The target is the bacterial UPF0102 protein XF_0554.

Target sequence: MLNRRECGAAVEVAARRHLERAGLRWLASNVCFRGGELDLVMYDVMSVVFVEVRYRQQENHGSAAQSVDRRKRRKLVMAAQLFLQRHPFLAQVPCRFDVVEGAGRPLQLHWIRDAFRLDDC

Starting minibinder sequence: GVEEGDKMIKIIRKVLSKELAKMSLDQQKKLRKKFLKKAKELGAELVAIEKDKDMDKKEKKKEKEKLLAQVFENLFKASLANQFVKKMEKALNQ

The structures and binding outcomes here are all predictions, with no affinity measurements behind them.

## Mutant 1: K40→N

The predicted effect of K40→N, in the binder's second helix, is neutral. The lysine lies against target R25, putting two positive charges close together, and its backbone hydrogen-bonds to target Y43. Asparagine removes that charge and hydrogen-bonds to R25, but the bond to Y43 goes, so gain and loss may cancel. The starting design remains the running best.

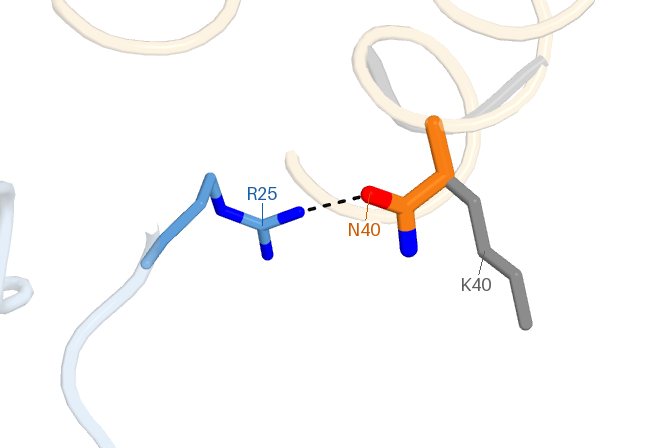
K40→N beside target R25, with the old binder laid onto the new pose, the old side chain in gray, the new one in orange and the target in blue. Here and below, any dashes link polar atoms that lie close in one sampled model; the text goes by what most predictions agree on, which may be fewer bonds.

## Mutant 2: S79→T

S79→T, in helix 3, has a positive predicted effect. Serine only grazes target M46, Q92 and P94; threonine keeps those light contacts and also brushes V93. Its extra methyl group may fill a little space against this largely nonpolar patch. The mutant becomes the running best, and T79 is carried forward.

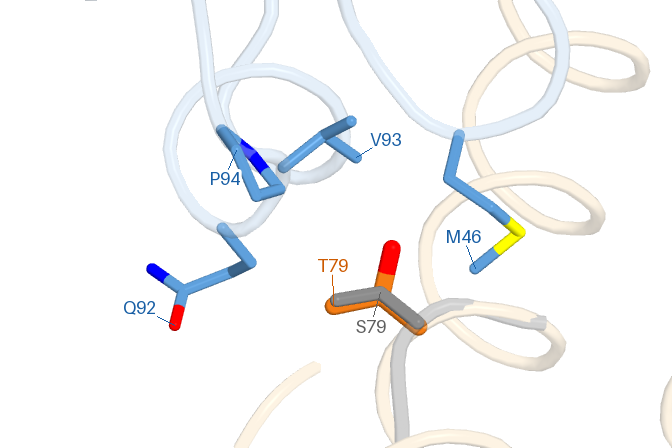
S79→T with target M46, Q92, V93 and P94.

## Mutant 3: M8→F and L46→F

Combining M8→F in helix 1 with L46→F in helix 2 gives a strongly negative predicted effect. Binder M8 rests on target F89, whereas F8 finds no lasting contact. Binder L46 spans target W26 and L27, while F46 keeps only W26. Elsewhere, binder V71 gains target Y43 and binder F72 loses target F83. The rigid rings may fit less well than the aliphatic chains they replace, but neither mutation can be blamed alone. Both are dropped.

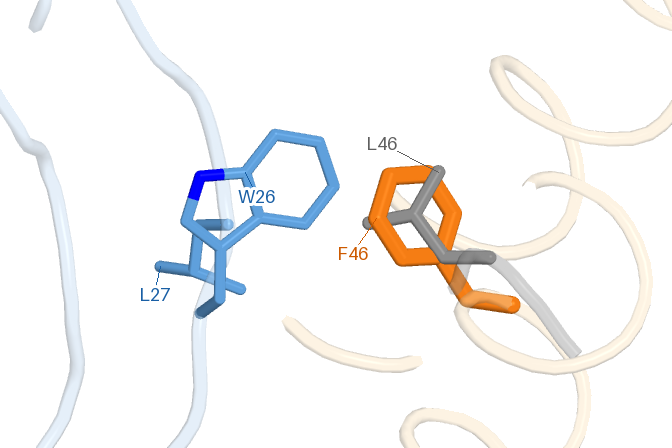
L46→F with target W26 and L27.

## Mutant 4: R13→A

For R13→A in helix 1, the predicted effect is negligible. Alanine gives up the arginine's hydrogen bond to target Q92, and binder I9 also loses touch with Q92, while binder R32 picks up target M46. The hydrogen bond seems to be worth little, as is common when water can satisfy both partners. The running best keeps R13.

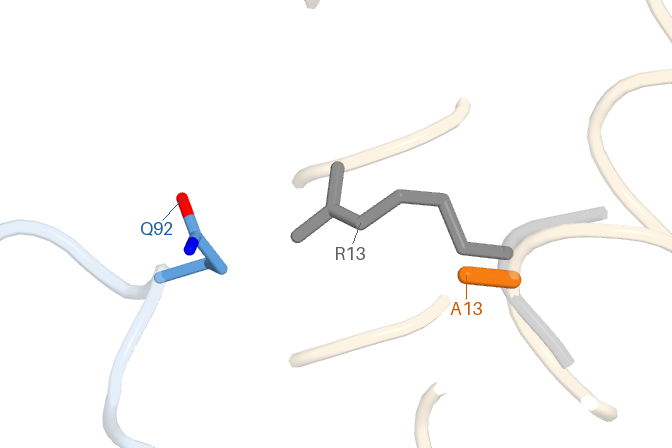
R13→A beside target Q92.

## Mutant 5: E73→Y

E73→Y puts an aromatic ring on helix 3, with no appreciable predicted effect. Glutamate and tyrosine both lie against target F89, and binder R32 again reaches target M46. The carbon portion of glutamate may already supply what packing is useful here. The mutation is not kept.

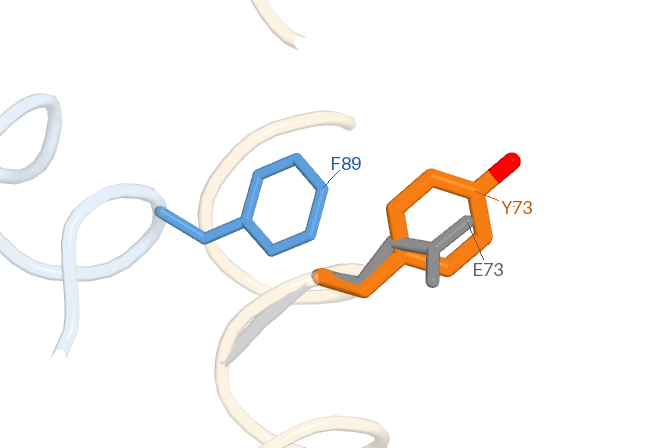
E73→Y beside target F89.

## Mutant 6: E73→I and T79→L

Two helix 3 mutations, E73→I and T79→L, together have a large negative predicted effect. In the running best, E73 touches target F89 and T79 sits lightly by target M46, Q92, V93 and P94. The mutant cannot be placed reliably on the target, so it has no contacts to compare. Since position 73 accepts tyrosine, crowding by leucine at 79 is a reasonable suspicion, though the pair does not isolate it. Neither is retained.

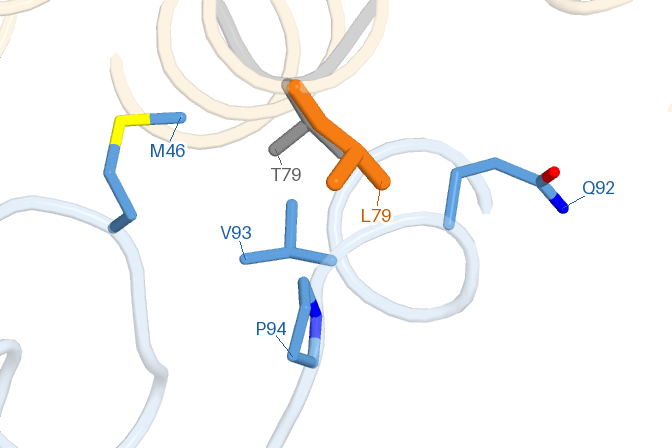
T79→L, with the mutant laid onto the earlier design's pose, near target M46, Q92, V93 and P94.

## Mutant 7: A78→F

With A78→F in helix 3, the predicted effect is negative. Alanine sits against target M46, and phenylalanine reaches both M46 and V45. However, binder L36 and N82 lose their own contacts with M46, which suggests that the ring gains its place at their expense. A78 stays.

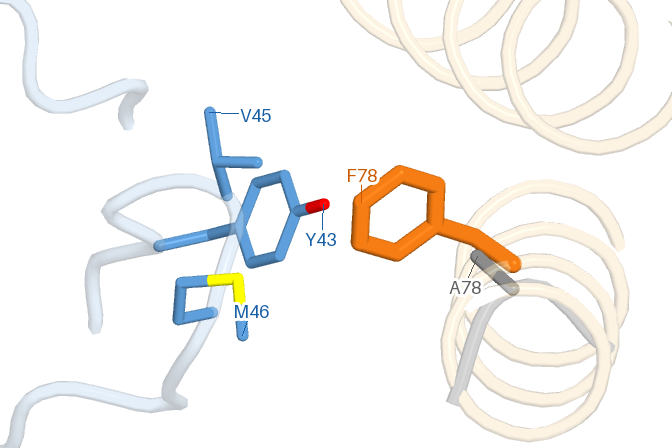
A78→F with target Y43, V45 and M46.

## Mutant 8: L75→M

L75→M, also in helix 3, comes out neutral in the prediction. Leucine contacts target Y43, and the longer, more flexible methionine extends to target L90 and V93 as well. The wider reach brings no evident benefit, perhaps because ordering a flexible chain has its own cost. The running best is unchanged.

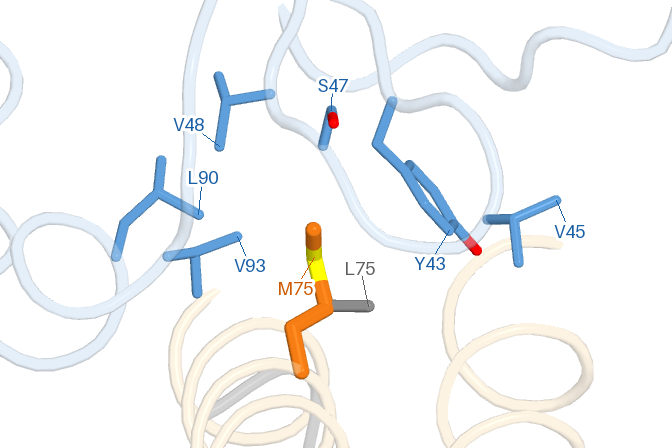
L75→M among target residues including Y43, L90 and V93.

## Mutant 9: R13→D

Reversing a helix 1 charge with R13→D has essentially no predicted effect. The hydrogen bond to target Q92 gives way to a glancing contact, and binder I9 loses Q92 as it does in the alanine mutant. Together, the two substitutions suggest that neither the length nor the charge of R13 matters much. Aspartate is not carried forward.

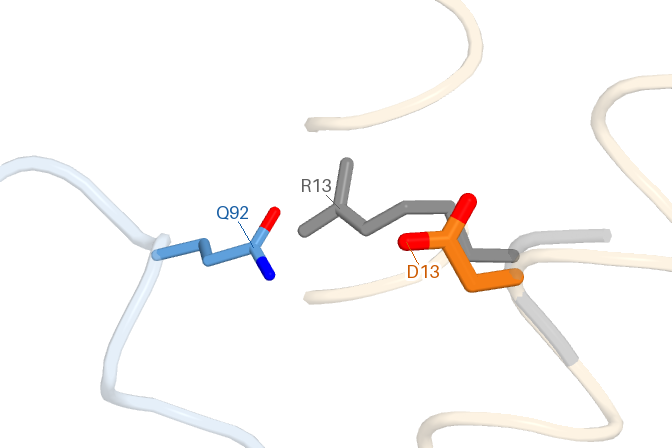
R13→D beside target Q92.

## Mutant 10: L46→V and F76→E

The predicted effect of L46→V in helix 2 plus F76→E in helix 3 is strongly negative. Beforehand, binder L46 covers target W26 and L27, and binder F76 lies on target F89 and Q92; afterward, no dependable binding arrangement emerges. Valine shortens one hydrophobic side chain, while glutamate puts a charge where a ring meets another ring. Either could be damaging, and both are discarded.

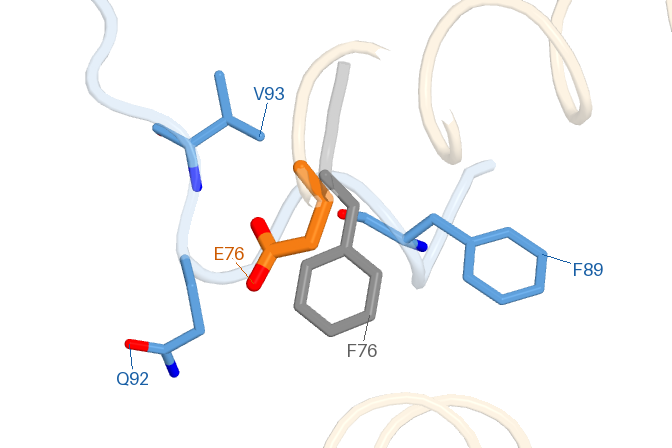
F76→E with target F89, Q92 and V93.

## Mutant 11: E73→K

E73→K reverses a charge on helix 3, and its predicted effect is neutral. Lysine leans on target F89 just as glutamate does. With acidic, basic and aromatic residues performing alike, this contact appears to ask for little beyond some hydrocarbon surface. The running best keeps E73.

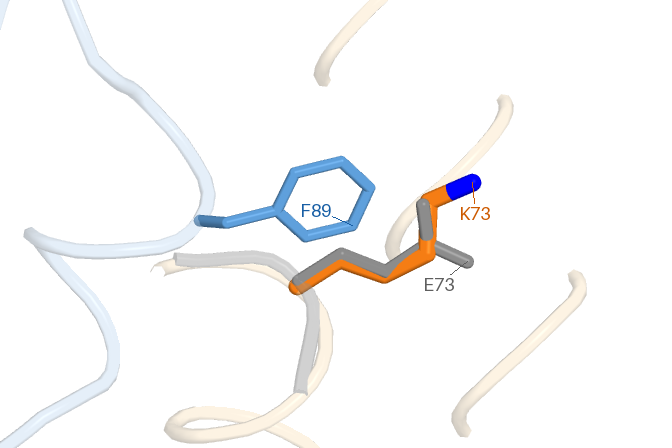
E73→K beside target F89.

## Mutant 12: K40→N

K40→N is now made in the design carrying T79, and the predicted effect is positive. Lysine again holds its charge close to target R25. Asparagine relieves that pairing, stays against R25, hydrogen-bonds to both R25 and target Y43, and makes a backbone hydrogen bond to Y43 too. Binder R32 also gains target M46.

This fuller polar network may explain why the same mutation helps here but is neutral in mutant 1, although the contacts do not show how T79 would bring that about. N40 joins T79 in the new running best.

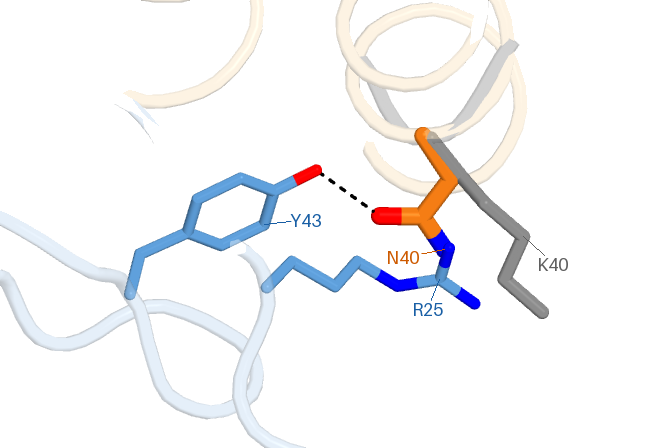
K40→N with target R25 and Y43.

## Mutant 13: N40→V

At the same helix 2 position, N40→V has a negative predicted effect. Valine still touches target R25, but the hydrogen bonds to R25 and target Y43 disappear, as does the contact between binder R32 and target M46. Both side chains are uncharged, so asparagine's advantage probably lies in its hydrogen bonding. N40 is retained.

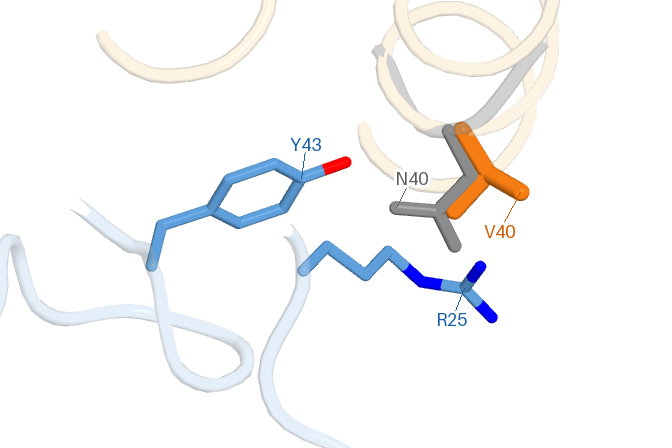
N40→V with target R25 and Y43.

## Mutant 14: F76→I

F76→I in helix 3 produces a large negative predicted effect. Phenylalanine rests against target F89 and Q92, whereas the isoleucine mutant has no trustworthy docked model. This single mutation suggests that hydrophobicity alone is not enough: a shorter, beta-branched chain probably cannot replace the broad face of the ring. It also makes F76→E a plausible cause of the result in mutant 10. F76 stays.

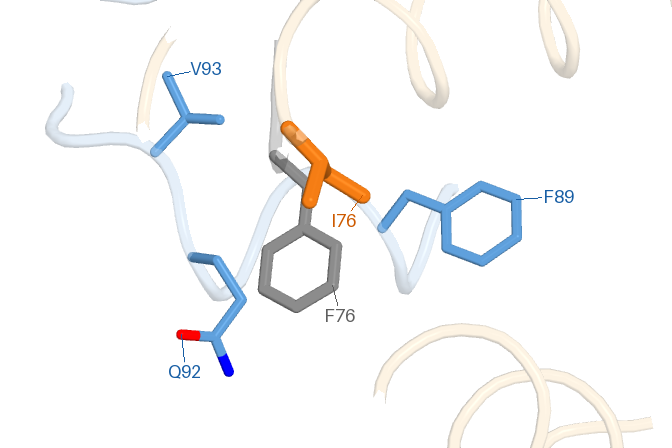
F76→I with target F89, Q92 and V93.

## Mutant 15: N40→F and F76→Y

When N40→F in helix 2 is paired with F76→Y in helix 3, the predicted effect is negative. F40 lies against target R25 and Y43 without asparagine's hydrogen bonds, while Y76 keeps the contacts with target F89 and Q92. Binder A39 loses its backbone bond to Y43, binder L36 shifts from target V45 to Y43, and binder L46 loses target L27.

New contacts from binder V47 to target W26 and binder T79 to target V93 do not compensate. Lost hydrogen bonding around position 40 would fit the valine result, but a cost from the tyrosine hydroxyl cannot be excluded. Neither mutation is kept.

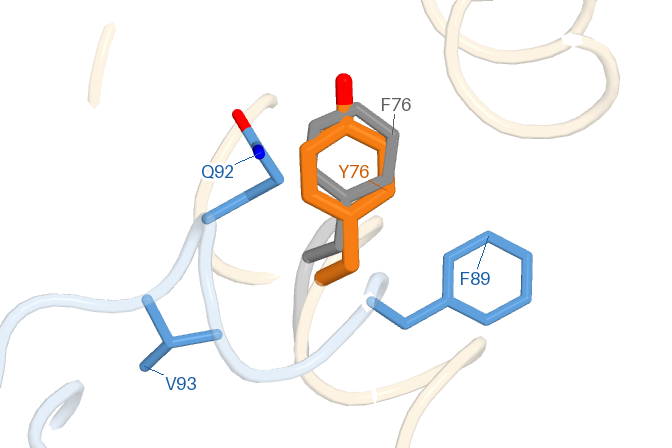
F76→Y with target F89, Q92 and V93.

## Mutant 16: K64→M and F72→G

K64→M and F72→G, both in helix 3, have a positive predicted effect together. Lysine only skims target W26, whereas methionine settles against it, a good chemical match for an indole ring. F72 contacts target L27, F83, H87 and L90, while glycine merely brushes F89 and L90. Elsewhere, binder V47 gains target W26 and binder V71 gains target Y43.

Losing a large ring for a residue that usually destabilizes helices would ordinarily look costly. Better packing around W26 may outweigh that loss, or removing the ring may let the helices seat differently. Neither mutation is tested alone, and both enter the running best.

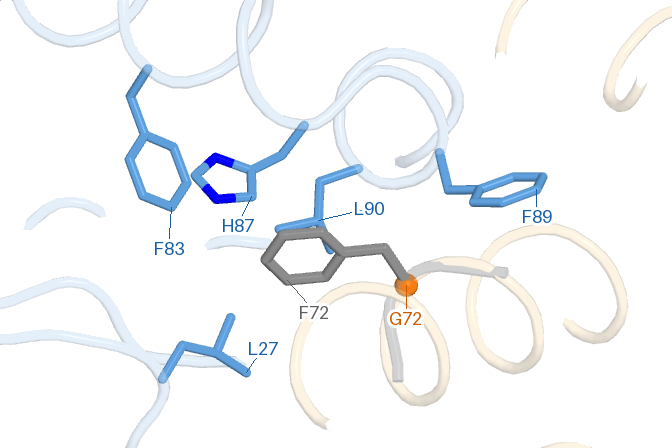
F72→G with target L27, F83, H87, F89 and L90.

## Mutant 17: E50→M

The predicted effect of E50→M in helix 2 is neutral. Glutamate forms a salt bridge with target R16 and lies against target W26; methionine keeps only the W26 contact. The salt bridge may contribute little, or nonpolar packing may make up for it. E50 remains in the running best.

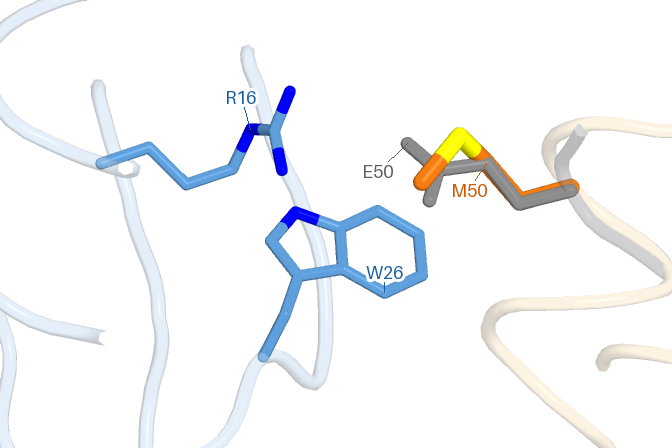
E50→M with target R16 and W26.

## Mutant 18: L68→A

Trimming a helix 3 side chain with L68→A leaves predicted binding about the same. Leucine contacts target L27 and H87, while alanine hardly reaches H87. Binder V71 now meets L27, which may cover for the missing leucine. The mutation is not adopted.

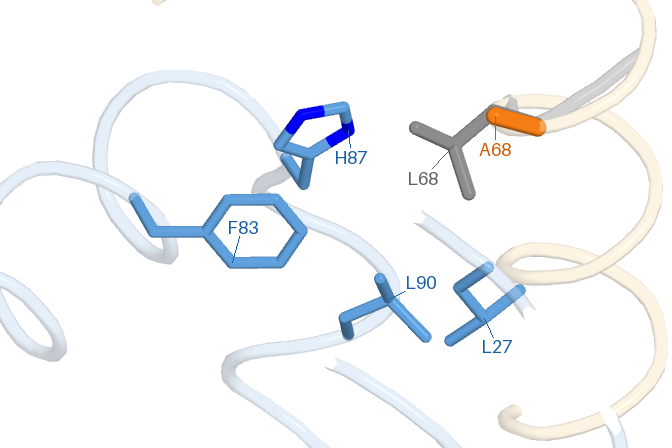
L68→A with target L27, F83, H87 and L90.

## Mutant 19: G5→Y and E50→L

G5→Y in helix 1 and E50→L in helix 2 have a neutral combined predicted effect. Tyrosine turns a faint contact with target P88 into packing against P88 and F89. Leucine keeps target W26 but gives up the salt bridge to target R16. The mutations could offset each other, though the neutral E50→M result is consistent with both doing little. The running best stands.

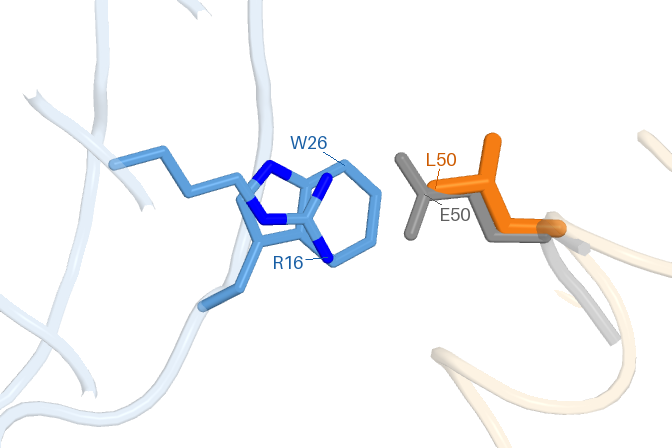
E50→L with target R16 and W26.

## The overall best and what the target favors

The best design is mutant 16, which carries K40→N, K64→M, F72→G and S79→T. Relative to the start, their predicted effect is strongly positive, and the interface is modelled with confidence.

Final sequence: GVEEGDKMIKIIRKVLSKELAKMSLDQQKKLRKKFLKKANELGAELVAIEKDKDMDKKEKKKEMEKLLAQVGENLFKATLANQFVKKMEKALNQ

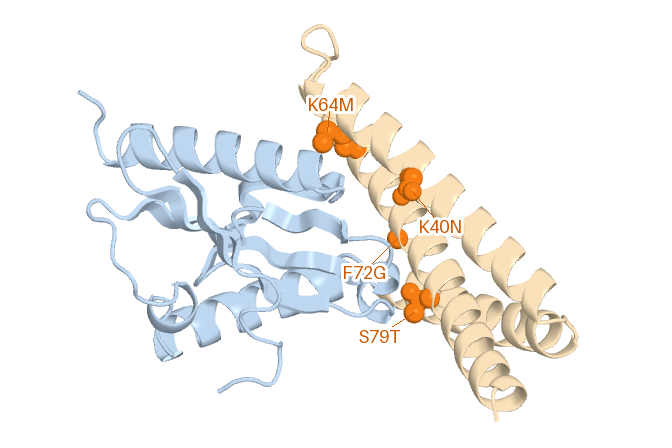
The final complex, with the target in pale blue, the binder in pale orange and the side chains that differ from the start as orange spheres.

The predictions favor a mostly hydrophobic interface with a polar site at target R25 and Y43. There, binder position 40 does best with asparagine, which can hydrogen-bond to both, at least when T79 is present. Lysine brings a like charge, and nonpolar replacements forfeit the bonds. The clearest packing requirement is phenylalanine at binder position 76, against target F89 and Q92, with binder M8, I9 and I12 also gathered around F89.

Around target W26 and L27, the favored design uses aliphatic side chains, including binder L46, V47 and M64, although M64 is supported only as a pair with G72. Near target M46, small residues are preferred: alanine at binder position 78 and threonine at 79, alongside binder L36 and N82. Binder positions 13, 50, 68, 73 and 75 tolerate the single substitutions tried.

The predictions argue against removing the ring at 76 or adding bulk at 78 and, less certainly because these come from paired mutations, against leucine at 79 or phenylalanine at binder positions 8 and 46. They give no consistent reward for simply touching more of the target, so a larger side chain should also be judged by what its neighbors lose.